Student: The target is a DUF7674 domain-containing protein from a Chloroflexota bacterium.

Target sequence: MIGRRDVEGLVLKTSRSFAVNKDRLDWSQEWSHSRQPHLYILAGIYVRHMIVLSARGRRQDFPAGFQLIEEMLLEGDDYVRELAIHGFLEGFQTSDRPDDFVPYLLPVSKWWWEELELFWDSKVESLGSSGRPKPAEMSHP

Starting nanobody, numbered sequentially along the chain: QVQLVESGGGLVQVGGSLRLSCVVSGSSDSSGFMGWYRQAPGKRREMVADIFRSGSTGYAGSVKGRFTISRDNAKKTSYLQMNNVKPEDTGVYYCRLIADRFYWGQGTQVTVSS

Predicted starting complex, target first:
């Protein structure tokens, strides 16, 4: 089970360049005044970092990043799963280069990527409700 | 009960200008970054611009040099200045706040006429 306290450390492990970039930028104005970091802000700056890397042809960290997203979808609590969908996948999908990320989607993240498209096209009333077959990784007897 | 209210949409001639505003209400601590997204008929919703609380900005390649995002943290407001608009800028423009979660506005229509 991946809880919200696990997420920042896991994200930093996927990309050394992100870990360095995050430390060098003064994000204090971007964090909440609460004692918990706003993980949606972390997801947003991560997504922006990966878009910049993709524009430069640097995609070596993408497999690790999308593997983590897959694990968040499979092993996360409700908050972590929503963060993976809305913080990470939706962030990549609504970028100006969404096709750069499609080859790295894994079965569960690909299914949610497609559910996001249906939802924003108004083809389903609620996210995840299309009735399309789920990948085996999501199935429970 | 966070609410995002867009205003400033409407009809604009090719080459003209339009300014969109988005006001955040219902939160005493508005942290995070704000953004503008758009969806044209038959197309995916896409990022147009975003702006961090610090004032750091990002733009989609299709609008760089024509659109400017800004924010007033005291008013909890973001602005999208659209200059030299083109027919492909037609669509519904959505304000987004990224803070403790994602929030979306209801959208405002922008129509570029020749």
């Amino acid at each position: 089970m991946i809880g919200r306290r696990d997420v920042e450390g896991l994200v930093l492990k996927t990309s050394r360049s992100f870990a360095v970039n995050k430390d060098r930028l003064d994000w204090s104005q971007e964090w909440s005044h609460s004692r918990q970091p706003h993980l949606y802000i972390l997801a947003g700056i991560y997504v922006r970092h990966m878009i910049v890397l993709s524009a430069r042809g640097r995609r070596q960290d993408f497999p690790a990043g999308f593997q983590l997203i897959e694990e968040m979808l499979l092993e996360g609590d409700d908050y972590v799963r929503e963060l993976a969908i809305h913080g990470f996948l939706e962030g990549f999908q609504t970028s100006d280069r969404p096709d750069d990320f499609v080859p790295y989607l894994l079965p569960v993240s690909k299914w949610w990527w497609e559910e996001l498209e249906l939802f924003w096209d108004s083809k389903v009333e609620s996210l995840g409700s299309s009735g399309r077959p789920k990948p085996a990784e999501m199935s429970h007897p | 009960q966070v609410q995002l209210v867009e205003s400033g949409g409407g009809l604009v001639q090719v080459g003209g200008s339009l300014r969109l505003s988005c006001v955040v209400s219902g939160s005493s601590d508005s942290s995070g970054f704000m953004g503008w997204y758009r969806q044209a008929p038959g197309k995916r919703r896409e990022m147009v611009a975003d702006i961090f609380r610090s004032g750091s900005t990002g733009y989609a390649g299709s609008v760089k040099g024509r659109f400017t995002i800004s924010r007033d943290n005291a008013k909890k407001t973001s602005y999208l200045q659209m200059n030299n608009v083109k027919p492909e800028d037609t669509g519904v423009y959505y304000c987004r706040l990224i803070a403790d979660r994602f929030y979306w506005g209801q959208g405002t229509q922008v129509t570029v006429s020749s």

Tutor: Every structure and binding effect here is a computational prediction, not a measurement.

Student: In the first trial, how would S31T+G32I+A99F change the interaction with the target?

Tutor: It likely wouldn't change it, so the starting design stays. In the binder's CDR1, Ile32 rests against target His38 and Ile41, where glycine offered little. However, Thr31 and CDR3's Phe99 give up the faint contacts of their predecessors. Larger side chains don't necessarily find partners.

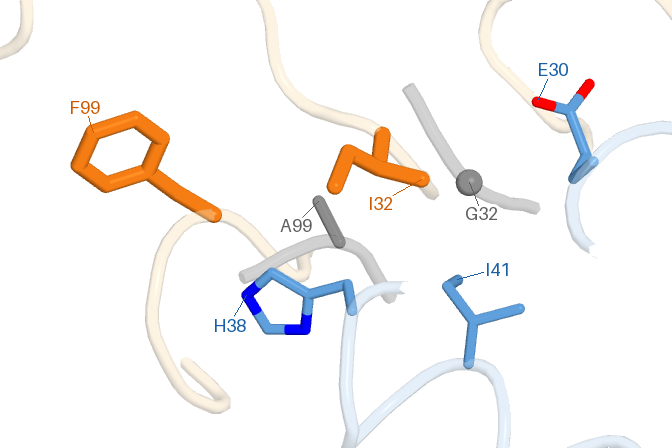
G32I and A99F near target Glu30, His38 and Ile41, with old side chains gray, new ones orange and target residues blue. In every panel, a dashed line is a polar contact in that particular model; the text goes by what most predictions agree on, which may be fewer bonds.

Student: Is binding preserved, improved or reduced following S31I+S54N?

Tutor: Preserved, by prediction, and neither substitution is kept. Binder Ile31 finds no stable partner. In CDR2, Ser54 hydrogen-bonds to target Glu30 through both backbone and side chain, whereas Asn54 only grazes target Asp26. Those bonds seem dispensable here.

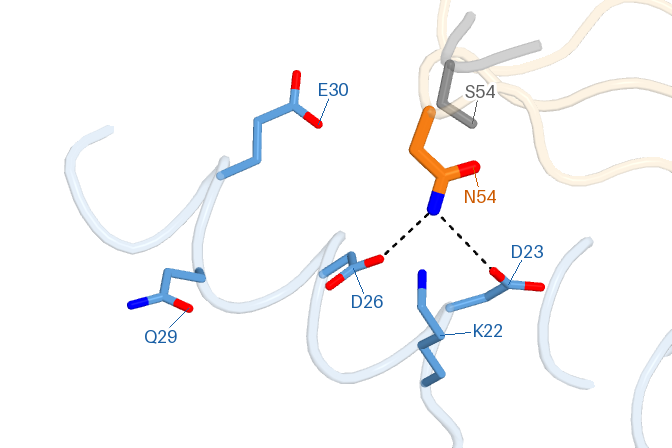
S54N near target Asp26, Gln29 and Glu30.

Student: Does S54Y+D100P+F102L strengthen or weaken the complex?

Tutor: It weakens the modelled complex and is dropped. Binder Tyr54 lies against target Gln29 and His33, keeping only the backbone bond to Glu30. In CDR3, Pro100 makes little contact, much like the aspartate. Phe102 covers target Tyr40, His86 and Gly87, but Leu102 just brushes His86, and binder Arg96 loses its salt bridge to target Glu90. These CDR3 losses may explain the decline.

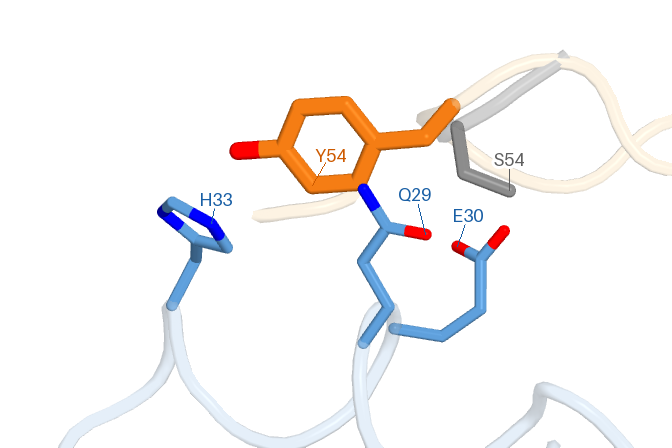
S54Y near target Gln29, Glu30 and His33, with the old binder laid onto the new pose.

Student: What would S28T do to the interaction?

Tutor: Likely nothing, so it isn't kept. Neither serine nor threonine at this CDR1 position holds on to the target, although neighbouring binder Asp29 gains a hydrogen bond to target Ser32.

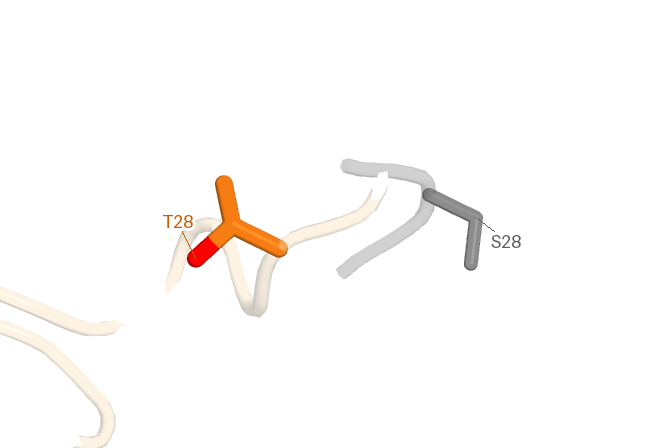
S28T, with the old binder laid onto the new pose and no target residue close enough to draw.

Student: Is binding preserved, improved or reduced after T57Q?

Tutor: Predicted binding is preserved, and Thr57 stays. Both side chains at this CDR2 position only skim target Arg48. Binder Ser54 loses its side-chain bond to target Glu30, again without evident cost.

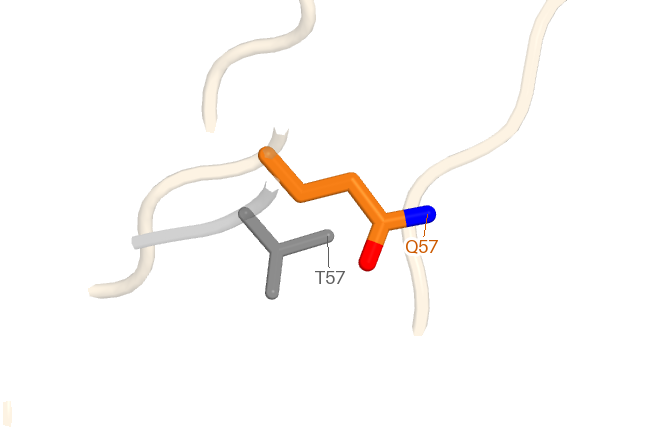
T57Q, with no target residue close enough to draw.

Student: Does A99K+D100G strengthen or weaken the complex?

Tutor: It weakens it greatly in the prediction and is discarded. Binder Ala99 and Asp100 sit lightly against the target around His38 and Tyr40. The variant has no reliable placement, so contacts can't explain the result. Added positive charge or a floppier CDR3 could be responsible.

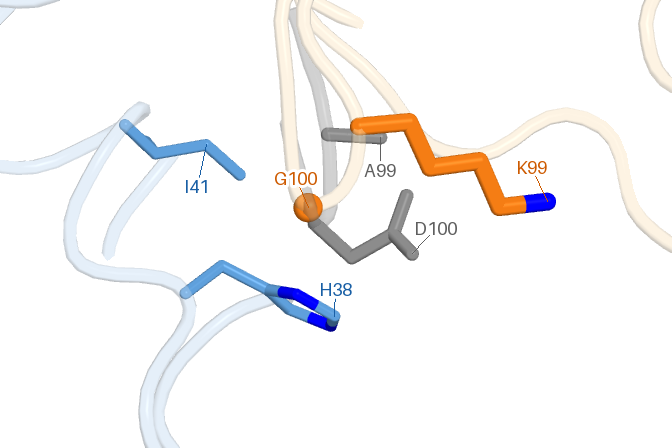
A99K and D100G near target His38 and Ile41.

Student: How would D100E+R101F+F102S change the interaction?

Tutor: It is predicted to strengthen it, and this becomes the best design so far. Binder Glu100 makes a backbone hydrogen bond to target Tyr79, which Asp100 only grazes. Phe101 settles against that same tyrosine, replacing an arginine that hardly meets the target. Ser102 keeps the contact with target Tyr40 but gives up His86 and Gly87. Aromatic packing on Tyr79 plausibly helps, though the three substitutions can't be separated.

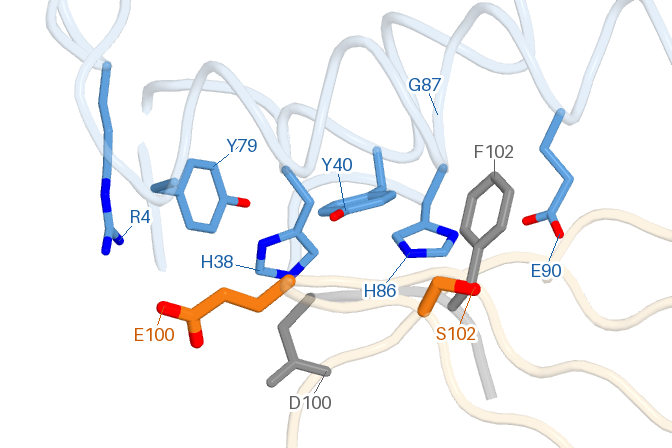
D100E and F102S near target Arg4, Tyr40, Tyr79 and His86.

Student: With those in place, is binding preserved, improved or reduced following S31T+G32A+R53K?

Tutor: Reduced, according to the prediction, so they are set aside. Binder Ala32 gains contact with target Ile41, while Thr31 loses serine's light contacts. In CDR2, Arg53 lies against target Gln29 and bonds through its backbone to Glu30, but Lys53 scarcely reaches Glu30. Binder Phe52 and Ser54 also let go of that glutamate. Lysine preserves the charge, yet this whole stretch loosens, which may be the cost.

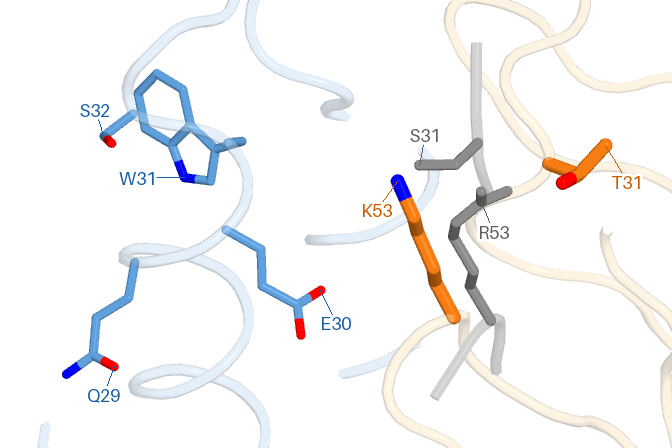
S31T and R53K near target Gln29, Glu30, Trp31 and Ser32.

Student: Does S30D strengthen or weaken the complex?

Tutor: It does neither in the model and isn't retained. This CDR1 position has no lasting target contact with either residue. Binder Trp104 picks up contact with target Glu90, to no clear benefit.

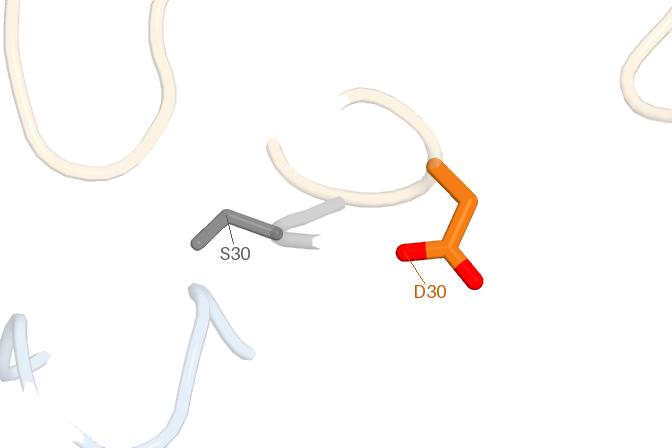
S30D, with the old binder laid onto the new pose and no target residue close enough to draw.

Student: How would S31K+S102K affect the interaction?

Tutor: It would weaken it sharply, the prediction says, so both serines stay. Binder Lys31 loses serine's light contacts, and Arg53 leaves target Gln29. Lys102 trades target Tyr40 for a hydrogen bond and packing with His86, plus a salt bridge to Glu90. These contacts don't explain so large a drop, but they show that a new salt bridge is no guarantee of a better design.

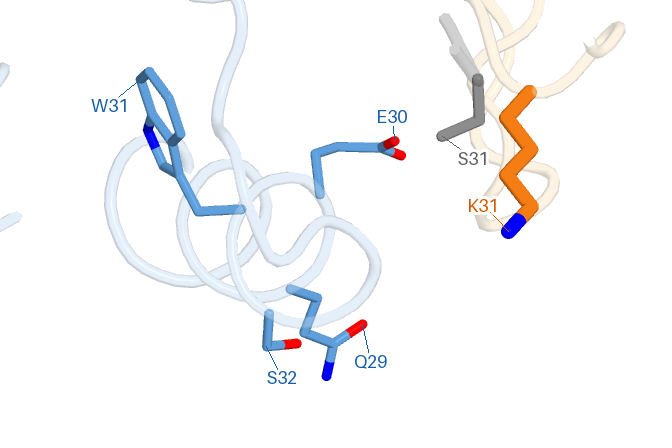
S31K near target Gln29, Glu30, Trp31 and Ser32.

Student: Is binding preserved, improved or reduced with I98L?

Tutor: Predicted binding is improved, making this the best design so far. In CDR3, Ile98 touches target Tyr40 and Ile41, while Leu98 keeps only Tyr40. The gain belongs to this one substitution, though the contacts don't account for it. Leucine branches farther from the backbone and may fit more comfortably.

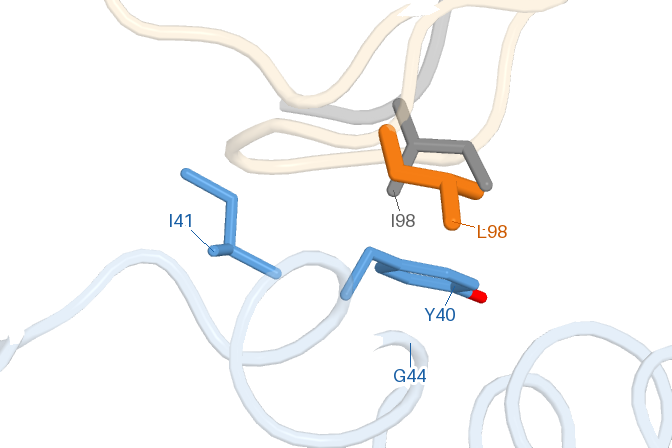
I98L near target Tyr40, Ile41 and Gly44.

Student: Does F52E+G58P strengthen or weaken that complex?

Tutor: Neither, as computed, and the pair isn't adopted. In CDR2, Phe52 lies on target Ile45 and Arg48, and Gly58 brushes Arg48. Glu52 and Pro58 hold no stable contacts. The binder also sits differently, so the tie doesn't show that the original arrangement tolerates them.

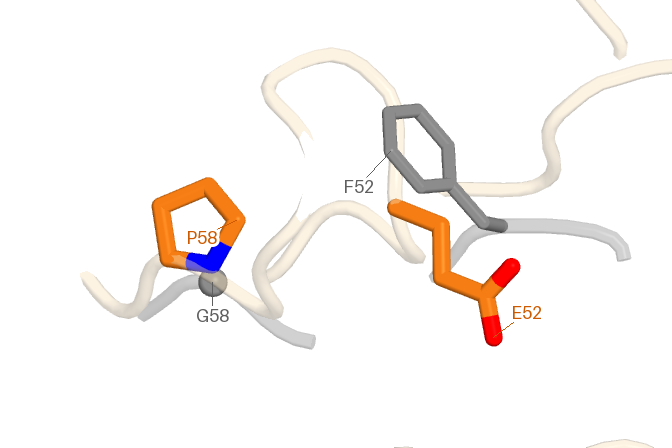
F52E and G58P, with the old binder laid onto the new pose and no target residue close enough to draw.

Student: How would F52L+G58N change the interaction?

Tutor: It is expected to strengthen it greatly, giving a new best design so far. Binder Leu52 keeps phenylalanine's contacts with target Ile45 and Arg48 and adds Glu30. Asn58 presses against Arg48, which glycine hardly reaches. Binder Phe33 gains target Ile45, and Ser56 gains a backbone hydrogen bond to Arg48, although Asp29 loses its bond to target His38. A smaller hydrophobic residue may let the loops close in, but the credit belongs to the pair.

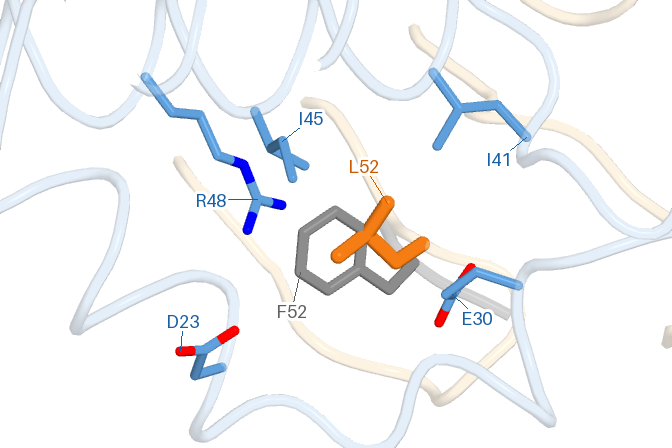
F52L near target Glu30, Ile41, Ile45 and Arg48.

Student: From there, is binding preserved, improved or reduced following S31N+F33W+L52R?

Tutor: Preserved in the prediction, and none is carried forward. Binder Asn31 loses serine's hydrogen bond to target His38. Trp33, in CDR1, keeps phenylalanine's contacts with target Ile41, Gly44 and Ile45, but not Arg48. Arg52 leaves leucine's site for a salt bridge with target Asp23. Binder Asp50 and Ser56 lose their bonds to Arg48, while Asn58 gains one. The gains and losses may cancel.

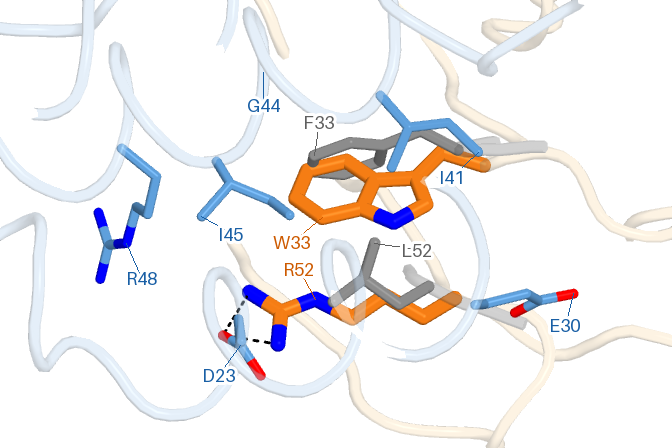
F33W and L52R near target Asp23, Ile41, Ile45 and Arg48.

Student: Does T57A strengthen or weaken the complex?

Tutor: Neither, by prediction, so threonine remains. Binder Ala57 only skims target Arg48, as threonine and glutamine do, suggesting that this side chain matters little.

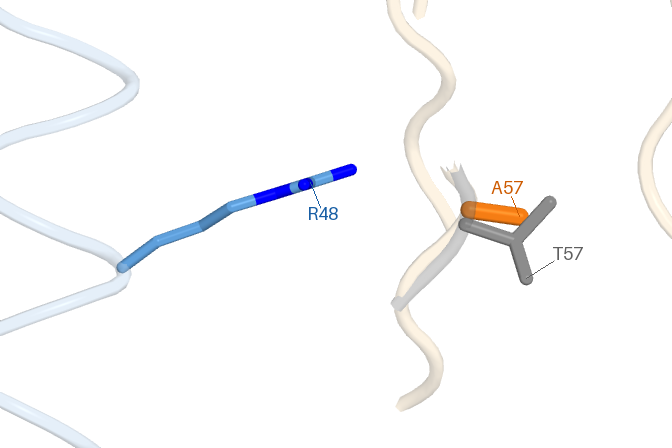
T57A near target Arg48.

Student: How would F33I alter the interaction?

Tutor: It likely wouldn't, and Phe33 stays. Binder Ile33 still covers target Ile41 and Gly44, though it loses Ile45 and Arg48. This patch seems to accept a hydrophobic side chain with or without a ring.

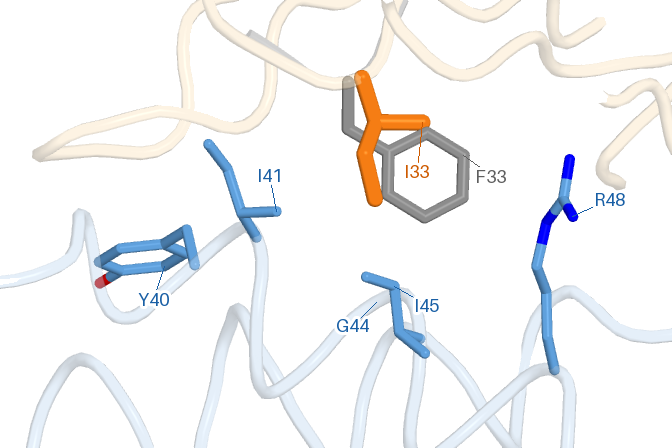
F33I near target Ile41, Gly44, Ile45 and Arg48.

Student: Is binding preserved, improved or reduced following R96Y+S102D?

Tutor: Greatly reduced in the prediction, so both are rejected. Binder Arg96 bridges to target Glu90 and hydrogen-bonds to the backbone of His86, while Ser102 rests on Tyr40. The variant can't be placed with confidence, so any reason is an inference. Tyrosine can't form the salt bridge, and aspartate may bring negative charge too near Glu90.

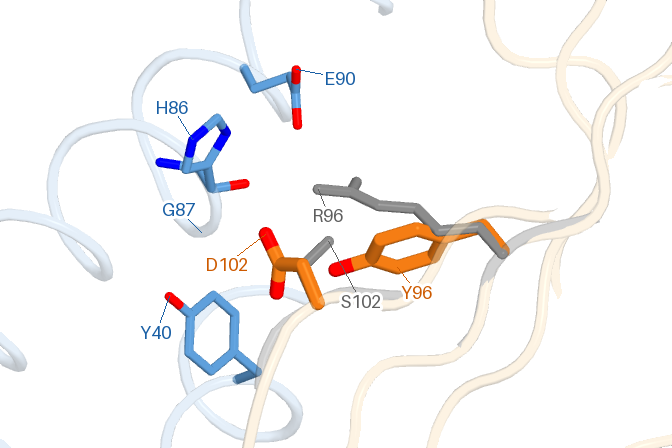
R96Y and S102D near target Tyr40, His86 and Glu90, with the variant laid onto the earlier design's pose.

Student: Which design is best overall?

Tutor: The one carrying F52L+G58N+I98L+D100E+R101F+F102S. It is predicted to bind far better than the start, with a confidently modelled interface.

Final sequence: QVQLVESGGGLVQVGGSLRLSCVVSGSSDSSGFMGWYRQAPGKRREMVADILRSGSTNYAGSVKGRFTISRDNAKKTSYLQMNNVKPEDTGVYYCRLLAEFSYWGQGTQVTVSS

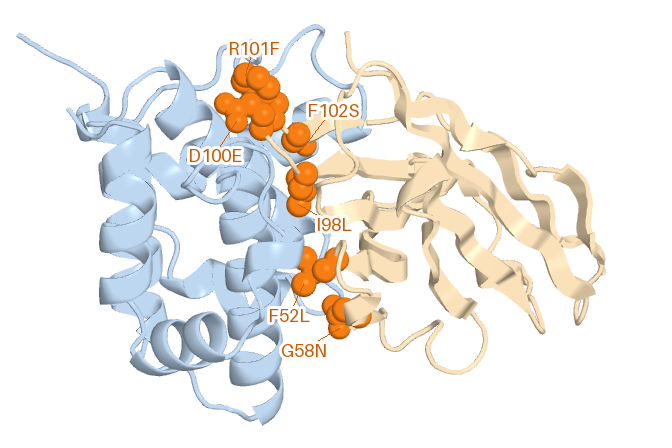
The whole final complex, with the target pale blue, the binder pale orange and side chains that differ from the start as orange spheres.

Student: So what does this target want from a binder?

Tutor: The predictions favor hydrophobic cover for the target helix bearing Tyr40, Ile41, Gly44 and Ile45, supplied by binder Phe33, Leu52 and Leu98. They favor surrounding target Arg48 with acidic Asp50 and polar Ser56 and Asn58, while binder Arg53 and Ser54 hold target Gln29 and Glu30.

In CDR3, they favor Arg96 against target Glu90, aromatic Phe101 on Tyr79 and a small, neutral Ser102 on Tyr40. Binder Glu100 also reaches target Arg4 for a salt bridge in the final design. The framework contributes too, although no trial changes it: binder Tyr37 and Met47 meet target Thr94, and binder Arg45 and Trp104 lie on target Trp120.

Substitutions at binder positions 28, 30 and 57 offer little. The predictions argue against replacing Arg96 or Arg53, putting a charge at 102, or pairing Lys99 with Gly100, though each warning comes from substitutions made in combination.